Client: The target is a LytTR family transcriptional regulator from Bacteroidota, possibly just one domain of it.

Target sequence: MLADILYIVGLKDYVVIHTQQQKLITAMNLKTIHQKIDLDTFLRVSKSYIVNTNPITSFDNHTVYINENNIPMGEVYRNDFIAKYSDGILNL

Starting antibody Fv, with heavy (HC) and light (LC) chains each numbered sequentially: VH: EVQLVESGGGLVQPGGSLRLSCAASGFTFSDNWMTWVRQAPGKGLEWIGYIHPGFGTRYYASWAKSRSTISRDTSKNTVYLQMGSLRAEDMAVYYCARAWRPLILLLLAWGQGTTVTVSS VL: AIRMTQSPSSFSASTGDRVTITCQASESILKALSWYQQKPGKAPKLLIYYASKLESGVPSRFSGSGSGTDFTLTISSLQPEDFATYYCAQGSIYKRSEMVFGGGTKVEIK

Computed backbone of the complex, before any changes:
């Protein structure tokens, strides 16, 4: 199940979990679902987005690319994302 | 134990095609990027492309895009490289490699390679 | 595409020598550089990742340093099994999607 998740979008009282096959909606906020997943491979990249880093194909200073999905990366989150990802903290 | 076994090499004619296989074991196949790299006799390493078997996402080196297809069969834990319009410079040992994250391609485990010879 | 320039292309050395190999990227790759060892007839083997981190099982005589565009692989005391060809590679997907190897450095017995 977690391996199928591409990214998660936070709405006011919900998150939308985008998987390969479908969207799943659940009543919680991004902070809560991030804690429940509790995996270093899932990173928050903005106020509204958590990404699974496993399927990421590229990124720049503003966007994380997962397949045809362009996920916005917030300025506040960018430096932490780059540092964690480039230092290999996520998988090794 | 991680194992990667390439096959499908051999003698091909100029203008022909190759179809190589890489059978993987010892890790969760669908979660790991898989990579093809080649090495011409006496030359250095040249990246061809990669695929994420679970999500099906693939990318190619710019020189390889027009004549290469990387695919997978998750039921067989196998990735494939098909390349057409072969030339003498495509003569090489072709390696598959397990790429490990994060965000950079680290080729943690390599197969033994399969040799493709191109002759007229 | 980003270019990776590796130097020297080859050199001869004796057991016990301190060996330094350099790799230069045409653009910053942060610390997204890896080093591979290849012995004749064998597949490459990962030695160092993220510029300076040793892969499991790699002897401590190997070390890597650098960030940005300039990187170094050092072997503090060359052993008989270290005569091989060494490749740097960038695999960063920051602002790019491709992997590029350096041209290789062949370390030969003197």
């Amino acid at each position: 199940m977690l391996a199928d998740i591409l990214y998660i979008v936070g709405l006011k009282d919900y998150v939308v979990i985008h998987t390969q096959q479908q969207k799943l909606i659940t009543a919680m906020n991004l902070k809560t679902i991030h804690q429940k997943i509790d995996l270093d491979t899932f990173l928050r990249v903005s106020k509204s987005y958590i990404v699974n880093t496993n399927p990421i194909t590229s990124f720049d200073n503003h966007t994380v690319y997962i397949n045809e999905n362009n996920i916005p990366m917030g300025e506040v989150y960018r430096n932490d994302f780059i540092a964690k990802y480039s230092d290999g903290i996520l998988n090794l | 134990e991680v194992q990667l076994v390439e096959s499908g090499g051999g003698l091909v004619q100029p203008g022909g095609s190759l179809r190589l296989s890489c059978a993987a074991s010892g890790f969760t196949f669908s979660d790991n990027w898989m990579t093809w790299v080649r090495q011409a006799p006496g030359k250095g390493l040249e990246w061809i492309g990669y695929i994420h078997p679970g999500f099906g996402t693939r990318y190619y080196a710019s020189w390889a895009k027009s004549r290469s297809t990387i695919s997978r069969d998750t039921s067989k834990n196998t990735v494939y490289l098909q390349m057409g319009s072969l030339r003498a410079e495509d003569m090489a040992v072709y390696y598959c490699a397990r790429a490990w994250r994060p965000l950079i391609l680290l080729l943690l485990a390599w197969g033994q390679g399969t040799t493709v010879t191109v002759s007229s | 595409a980003i270019r990776m320039t590796q130097s020297p292309s080859s050199f001869s050395a004796s057991t016990g020598d301190r060996v330094t190999i350099t790799c230069q990227a045409s653009e910053s790759i942060l610390k997204a550089l890896s080093w591979y060892q290849q012995k004749p007839g064998k597949a490459p083997k990962l030695l160092i990742y993220y510029a300076s981190k040793l892969e499991s099982g790699v002897p401590s005589r190997f070390s890597g340093s650098g960030s940005g565009t300039d990187f170094t692989l050092t072997i503090s005391s060359l052993q008989p099994e270290d005569f091989a060809t060494y490749y740097c590679a960038q695999g960063s997907i920051y602002k790019r999607s491709e992997m590029v190897f350096g041209g290789g450095t062949k370390v030969e017995i003197k």

Consultant: Every structure and binding effect here comes from computational prediction, with nothing measured.

Client: The first trial is HC L103E/L107A. HC L103 rests against target I56, F81 and Y85, while HC L107 has no stable contact. What happens?

Consultant: It is a far poorer predicted binder, with no reliable docking. A charge probably suits that hydrophobic patch badly, though the alanine may contribute. The starting design remains the template.

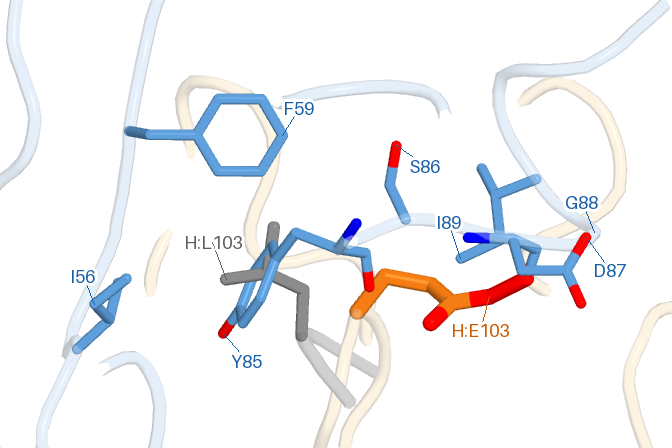
HC L103E near target I56, F59 and Y85, with the old side chain gray, the new one orange and target residues blue. The close-ups each come from a single predicted structure, whose polar contacts are dashed; the discussion ignores those that don't recur across predictions.

Client: What about HC R58N/W100P? The arginine has no lasting contact, and the tryptophan lies against target L92.

Consultant: This comes out ahead in the prediction and becomes the template. Neither new residue holds a steady contact. HC P102 gains target N54 and LC I93 gains target Y85, while HC L103 loses target F81 and LC Y49 loses target L92. Proline may favorably reshape the third HC loop, but neither substitution is isolated.

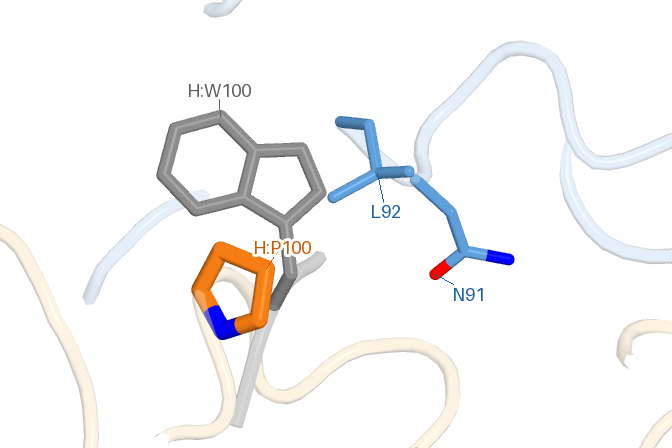
HC W100P beside target N91 and L92.

Client: On that template comes HC T57N/R101P. HC T57 touches target T57 and N67, and HC R101 touches target N91.

Consultant: The pair underperforms in silico. The asparagine keeps target N67 and hydrogen-bonds to the backbone of target P55. The proline meets target N54, which HC P102 loses. These exchanges don't clearly explain the decline.

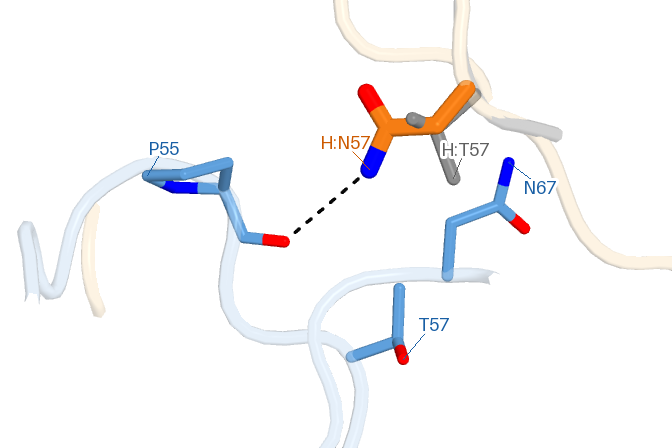
HC T57N among target P55, T57 and N67.

Client: And HC R101V with LC L30G/R96K? Besides HC R101 on target N91, LC L30 contacts target Y85, and LC R96 grazes target T57 and S58.

Consultant: That falls far behind in the prediction, and its placement is uncertain. Glycine removes a hydrophobic side chain and could loosen its loop, but any of the three might be responsible.

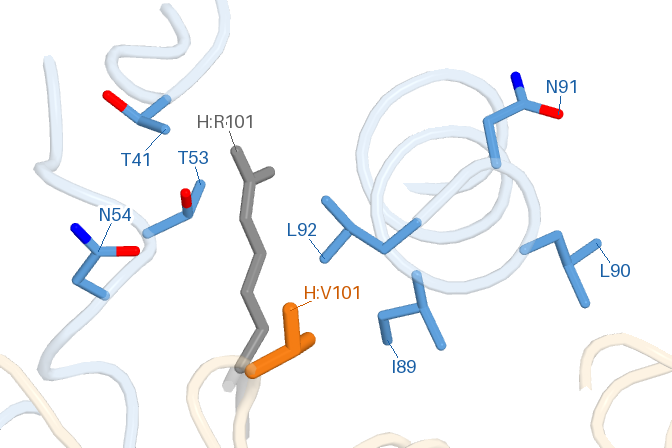
HC R101V near target T53, N54 and N91.

Client: Next is HC F55S/P102L with LC Y50W. HC F55 nestles among target D4, L6, Q20 and P55. HC P102 meets target N54, and LC Y50 meets target G88 and N91.

Consultant: It is a poorer predicted binder. The serine only brushes target Q20 and P55, the leucine reaches target T53 and L90, and the tryptophan keeps only target G88. Losing the phenyl ring's broad contact is a plausible cost.

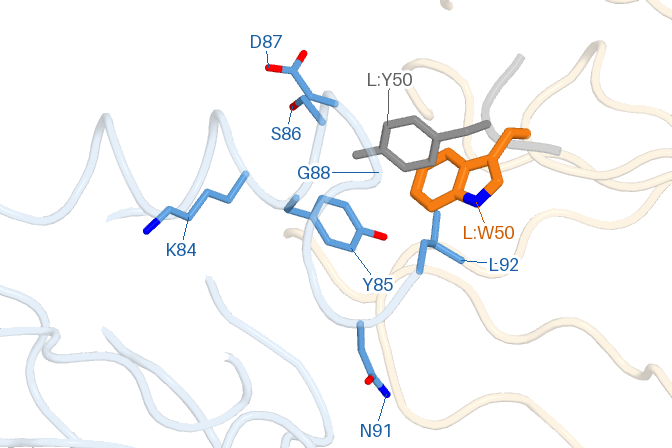
LC Y50W beside target G88 and N91.

Client: How does HC P102W with LC Y94Q fare? The proline sits by target N54. The tyrosine covers target F59, D60, N61 and I82, hydrogen-bonding to N61.

Consultant: It underperforms badly in silico, without a dependable bound structure. Glutamine can hydrogen-bond but lacks the ring's flat surface, and tryptophan may crowd its loop. Either could matter.

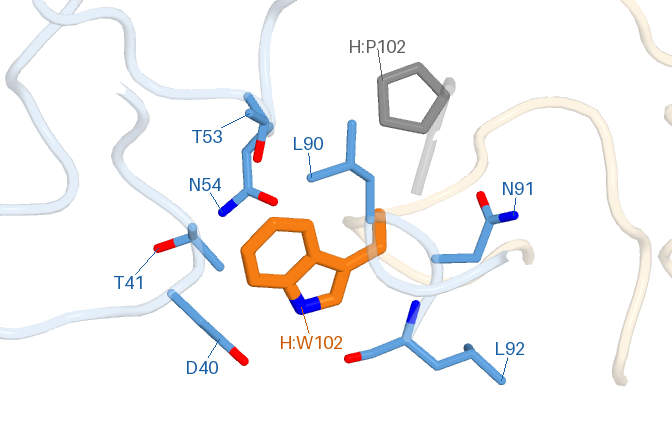
HC P102W, laid onto the template's pose, near target T53, N54 and L90.

Client: What of LC L30N/R96K? The leucine leans on target Y85, and the arginine skims target T57 and S58.

Consultant: This comes out behind in the prediction. The lysine skims the same residues, while the asparagine makes only faint contact with target Y85 and S86. Weaker hydrophobic packing at LC 30 seems the likelier cause.

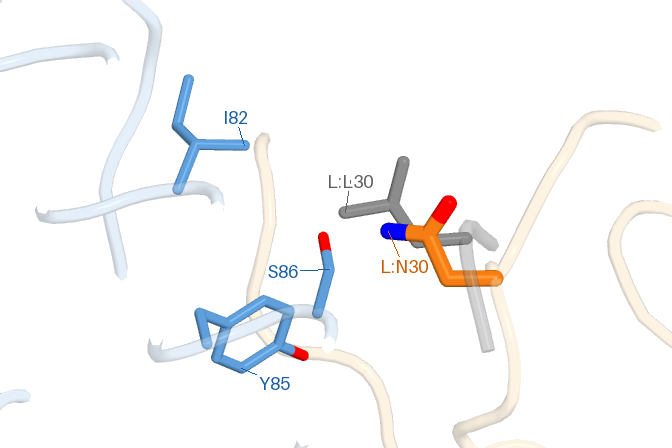
LC L30N near target I82, Y85 and S86.

Client: Then LC S92Y/K95R? The serine just reaches target Y85. The lysine contacts target D60 and shares a backbone hydrogen bond with target F59.

Consultant: The variant is a poorer predicted binder. Arginine preserves both interactions, but the tyrosine finds no stable partner, and HC P102 loses target N54. The extra bulk apparently adds nothing, though the contacts leave the cause unclear.

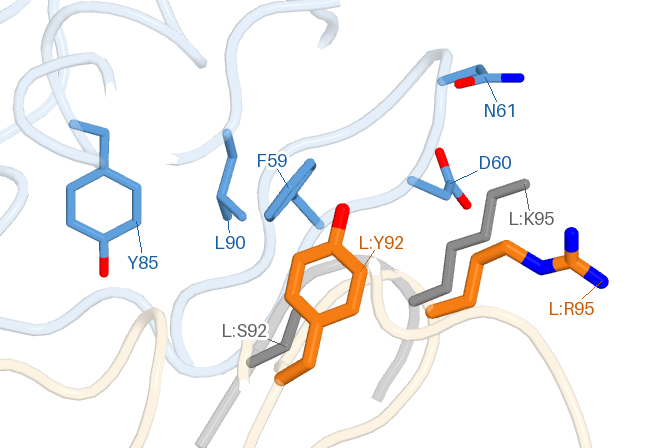
LC S92Y/K95R with target F59, D60 and Y85.

Client: Consider HC R101G with LC L30I/I93T. The first two positions touch target N91 and Y85, respectively. LC I93 spans target I56 through F59 and Y85, with backbone hydrogen bonds to F59 and Y85.

Consultant: It lands far behind in the prediction. The threonine retains only target T57 and the bond to target F59. LC I30 loses steady contact, and the glycine hardly reaches target N54. Both LC positions give up target Y85, which probably hurts, although glycine may also loosen its loop.

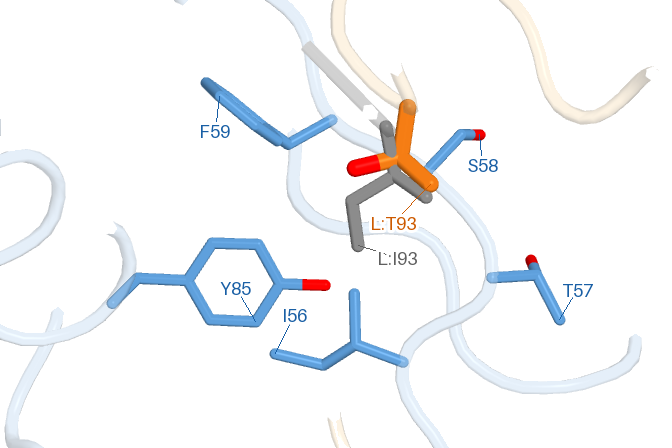
LC I93T beside target I56 through F59 and Y85.

Client: What about LC I93V/Y94F? These are the isoleucine on that stretch and the tyrosine bonded to target N61.

Consultant: It is a much poorer predicted binder. Valine loses target I56 and the hydrogen bond to target Y85. Phenylalanine loses target I82 and, lacking a hydroxyl, the bond to target N61. Only a methyl and a hydroxyl are removed, which suggests a closely fitted site.

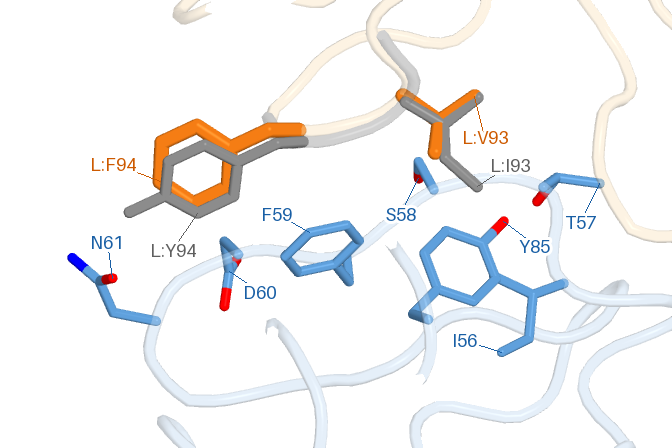
LC I93V/Y94F along target I56 through N61 and Y85.

Client: Now HC G54D/L103P with LC I93F, again replacing that isoleucine. The glycine's backbone bonds to target Q20. The leucine touches target T53, I56, Y85 and L90, with a backbone bond to Y85.

Consultant: It underperforms in silico, and the binder shifts position. The aspartate only grazes target Q20, and the proline contacts target Y85, S86 and L90 without the hydrogen bond. The phenylalanine keeps just target S58 and the bond to target F59. HC W33 also loses its bond to target N54. The new shapes probably fit the original seating poorly.

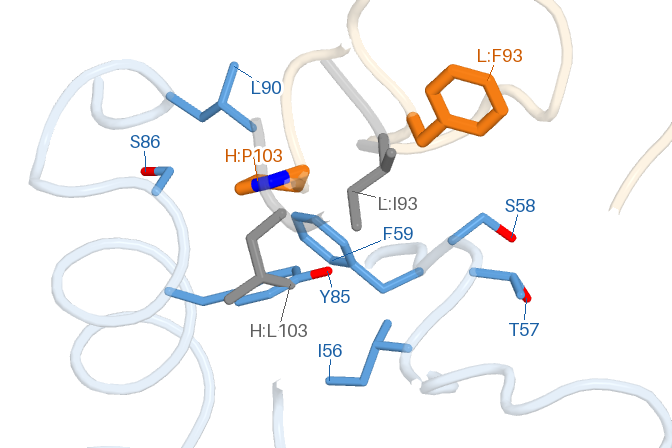
LC I93F and HC L103P near target I56, S58, F59, Y85 and L90.

Client: And HC F55W/I104Q with LC K95M? HC F55 occupies the patch around target L6 and P55, HC I104 contacts target Y85 and N91, and LC K95 lies against target F59 and D60.

Consultant: This trails far behind in the prediction, with no credible docking. Tryptophan may be oversized, and methionine removes a positive charge beside an aspartate, but their effects can't be separated from the glutamine's.

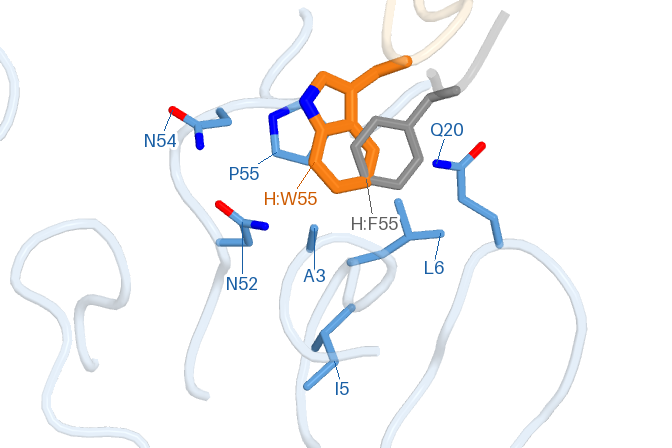
HC F55W near target L6, Q20 and P55.

Client: How about HC D31Y/F55L? The aspartate scarcely reaches target A3, and the phenylalanine covers target D4, L6, Q20 and P55.

Consultant: It is a far poorer predicted binder, and no convincing complex emerges. Leucine is still hydrophobic, so ring shape may matter, unless the added tyrosine is the problem.

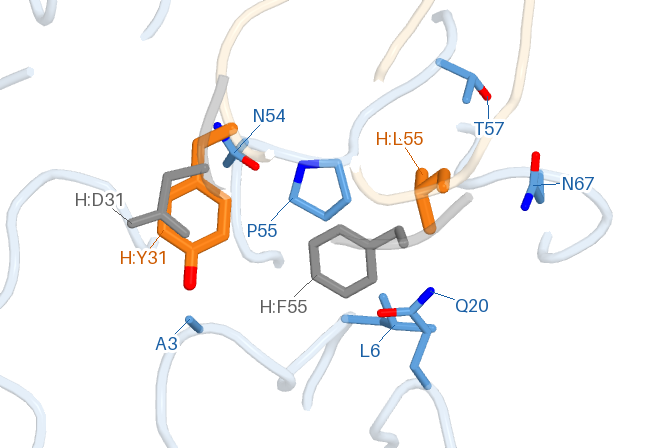
HC D31Y/F55L near target A3, L6, Q20 and P55.

Client: Next, HC F55T with LC Y94T. One ring lies by target L6 and P55, the other along target F59 through N61.

Consultant: The pair underperforms severely in silico, leaving the binding mode unresolved. Small threonines probably can't cover either surface, so two separate anchors may weaken together.

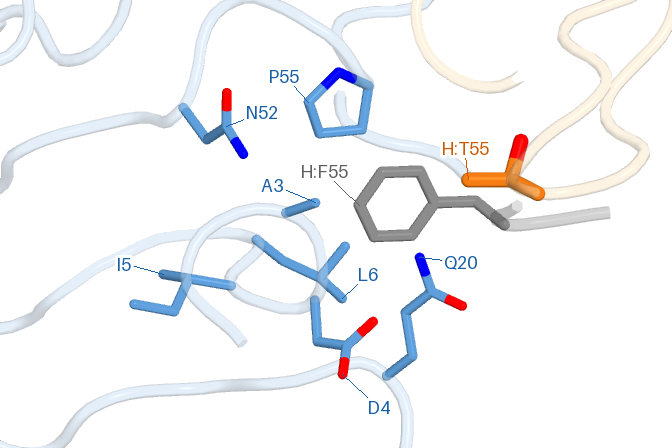
HC F55T near target D4, L6, Q20 and P55.

Client: What about HC R101P/I104P with LC S97A? The arginine touches target N91, the isoleucine touches target Y85 and N91, and the serine bonds to the backbone of target T57.

Consultant: It outperforms the template in silico and replaces it. HC P101 meets target N54, HC P104 brushes target I56, and the alanine loses the hydrogen bond. HC P102 trades target N54 for T53 and Y85, HC L103 loses target T53 and I56, and HC Y50 gains target T57. Prolines may stiffen the loop in a useful shape. HC R101P also appeared in a losing pair, so its value may depend on its partners.

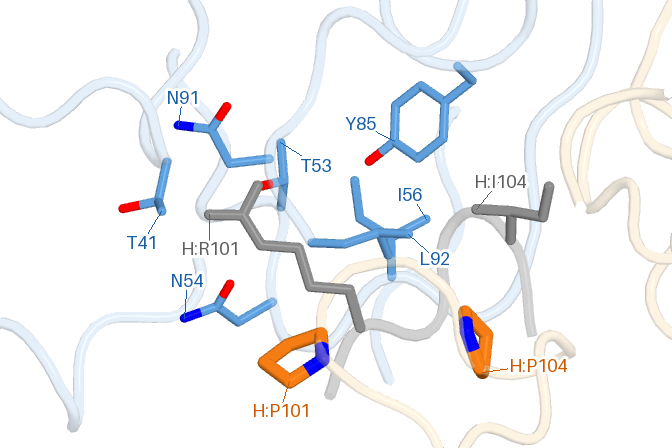
HC R101P/I104P near target N54, I56, Y85 and N91.

Client: On this template comes HC Y50F/F55H with LC Y49F. HC Y50 touches target T57, and LC Y49 touches target L92. HC F55 now covers target A3 through L6, Q20 and P55.

Consultant: It comes out far behind in the prediction, with no trustworthy placement. Histidine may be too polar for that patch, though two tyrosine hydroxyls also disappear.

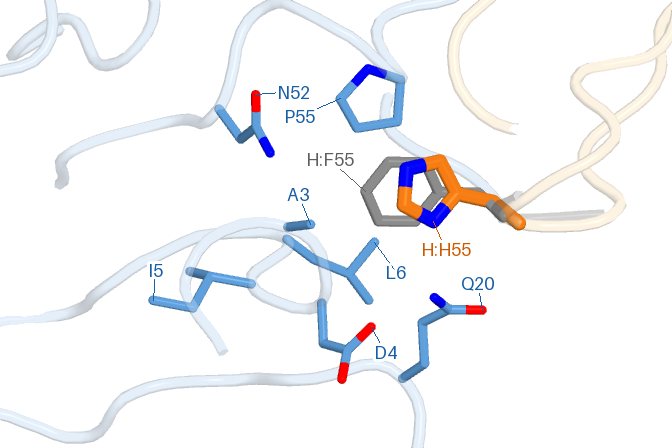
HC F55H, laid onto the template's pose, near target L6, Q20 and P55.

Client: And HC T57D/P100D/P104V? The threonine hydrogen-bonds to target N67, HC P100 now contacts target L92, and HC P104 lightly touches target I56.

Consultant: That is a much poorer predicted binder, without a settled pose. Removing two prolines could relax the loop, and the new aspartates may be costly to bury.

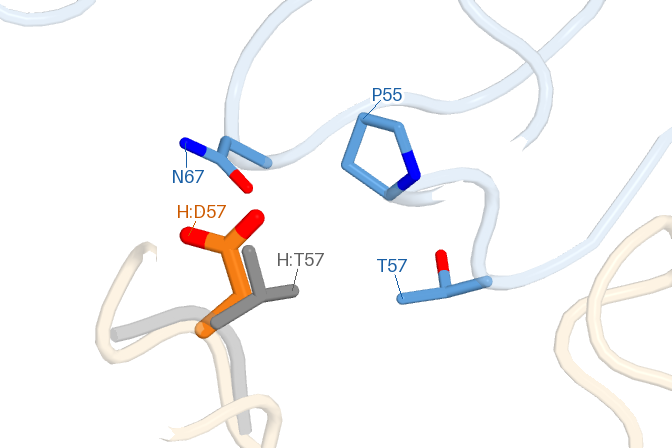
HC T57D, laid onto the template's pose, beside target P55, T57 and N67.

Client: What happens with LC K31N/I93Q? The lysine grazes target S86. The isoleucine contacts target T57, S58, F59 and Y85, with its backbone bonded to F59.

Consultant: It underperforms in silico. The asparagine bonds to the backbone of target S86. The glutamine keeps target F59 and bonds to the backbones of target I56 and T57, but loses target S58 and Y85. LC Y94 also loses target I82. The added hydrogen bonds apparently don't repay the lost packing.

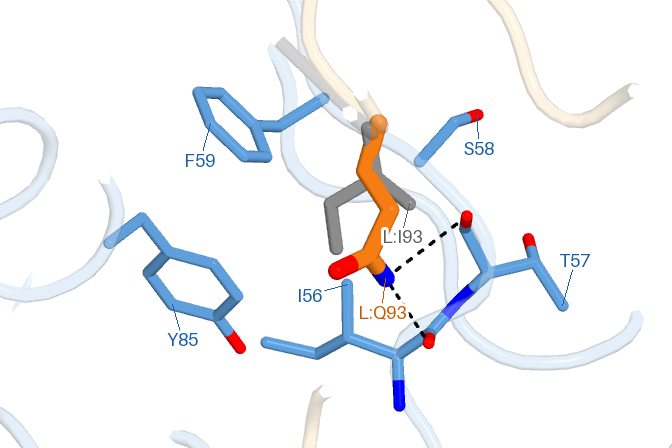
LC I93Q beside target I56 through F59 and Y85.

Client: Which design is best overall?

Consultant: The one carrying HC R58N/W100P/R101P/I104P and LC S97A. It is a far better predicted binder than the start, with a confidently modelled interface.

Its sequences: VH: EVQLVESGGGLVQPGGSLRLSCAASGFTFSDNWMTWVRQAPGKGLEWIGYIHPGFGTNYYASWAKSRSTISRDTSKNTVYLQMGSLRAEDMAVYYCARAPPPLPLLLLAWGQGTTVTVSS VL: AIRMTQSPSSFSASTGDRVTITCQASESILKALSWYQQKPGKAPKLLIYYASKLESGVPSRFSGSGSGTDFTLTISSLQPEDFATYYCAQGSIYKRAEMVFGGGTKVEIK

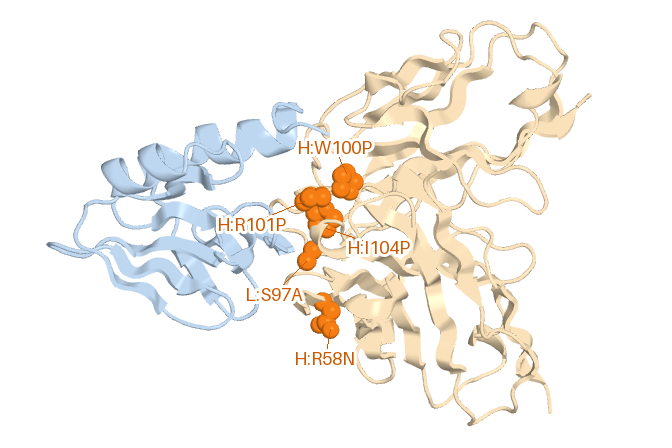
The whole final complex, with the target pale blue, the binder pale orange and side chains that differ from the start as orange spheres.

Client: So what does this target want from a binder?

Consultant: The predictions favor three contact regions, though the substitutions came in groups, so individual preferences are inferences.

Along target T57 through N61, LC I93 and K95 form backbone hydrogen bonds with target F59. Isoleucine appears best at LC 93, where it also reaches target Y85. LC 94 favors tyrosine, for its ring and its bond to target N61, and LC 95 favors lysine beside target D60.

Around target L6, Q20 and P55, the preference is phenylalanine at HC 55, since every variant replacing it falls behind. Nearby, HC W33, G54 and T57 hydrogen-bond to target N54, Q20 and N67, respectively.

Across target T53, N54, Y85, L90 and L92, the predictions favor a proline-rich, nonpolar loop at HC 100 to 104, flanked by LC L30, Y49 and Y50.

They argue against acidic residues in that loop, resizing HC F55 or LC I93, stripping LC Y94 of its ring or hydroxyl, and trading hydrophobic packing for extra hydrogen bonds.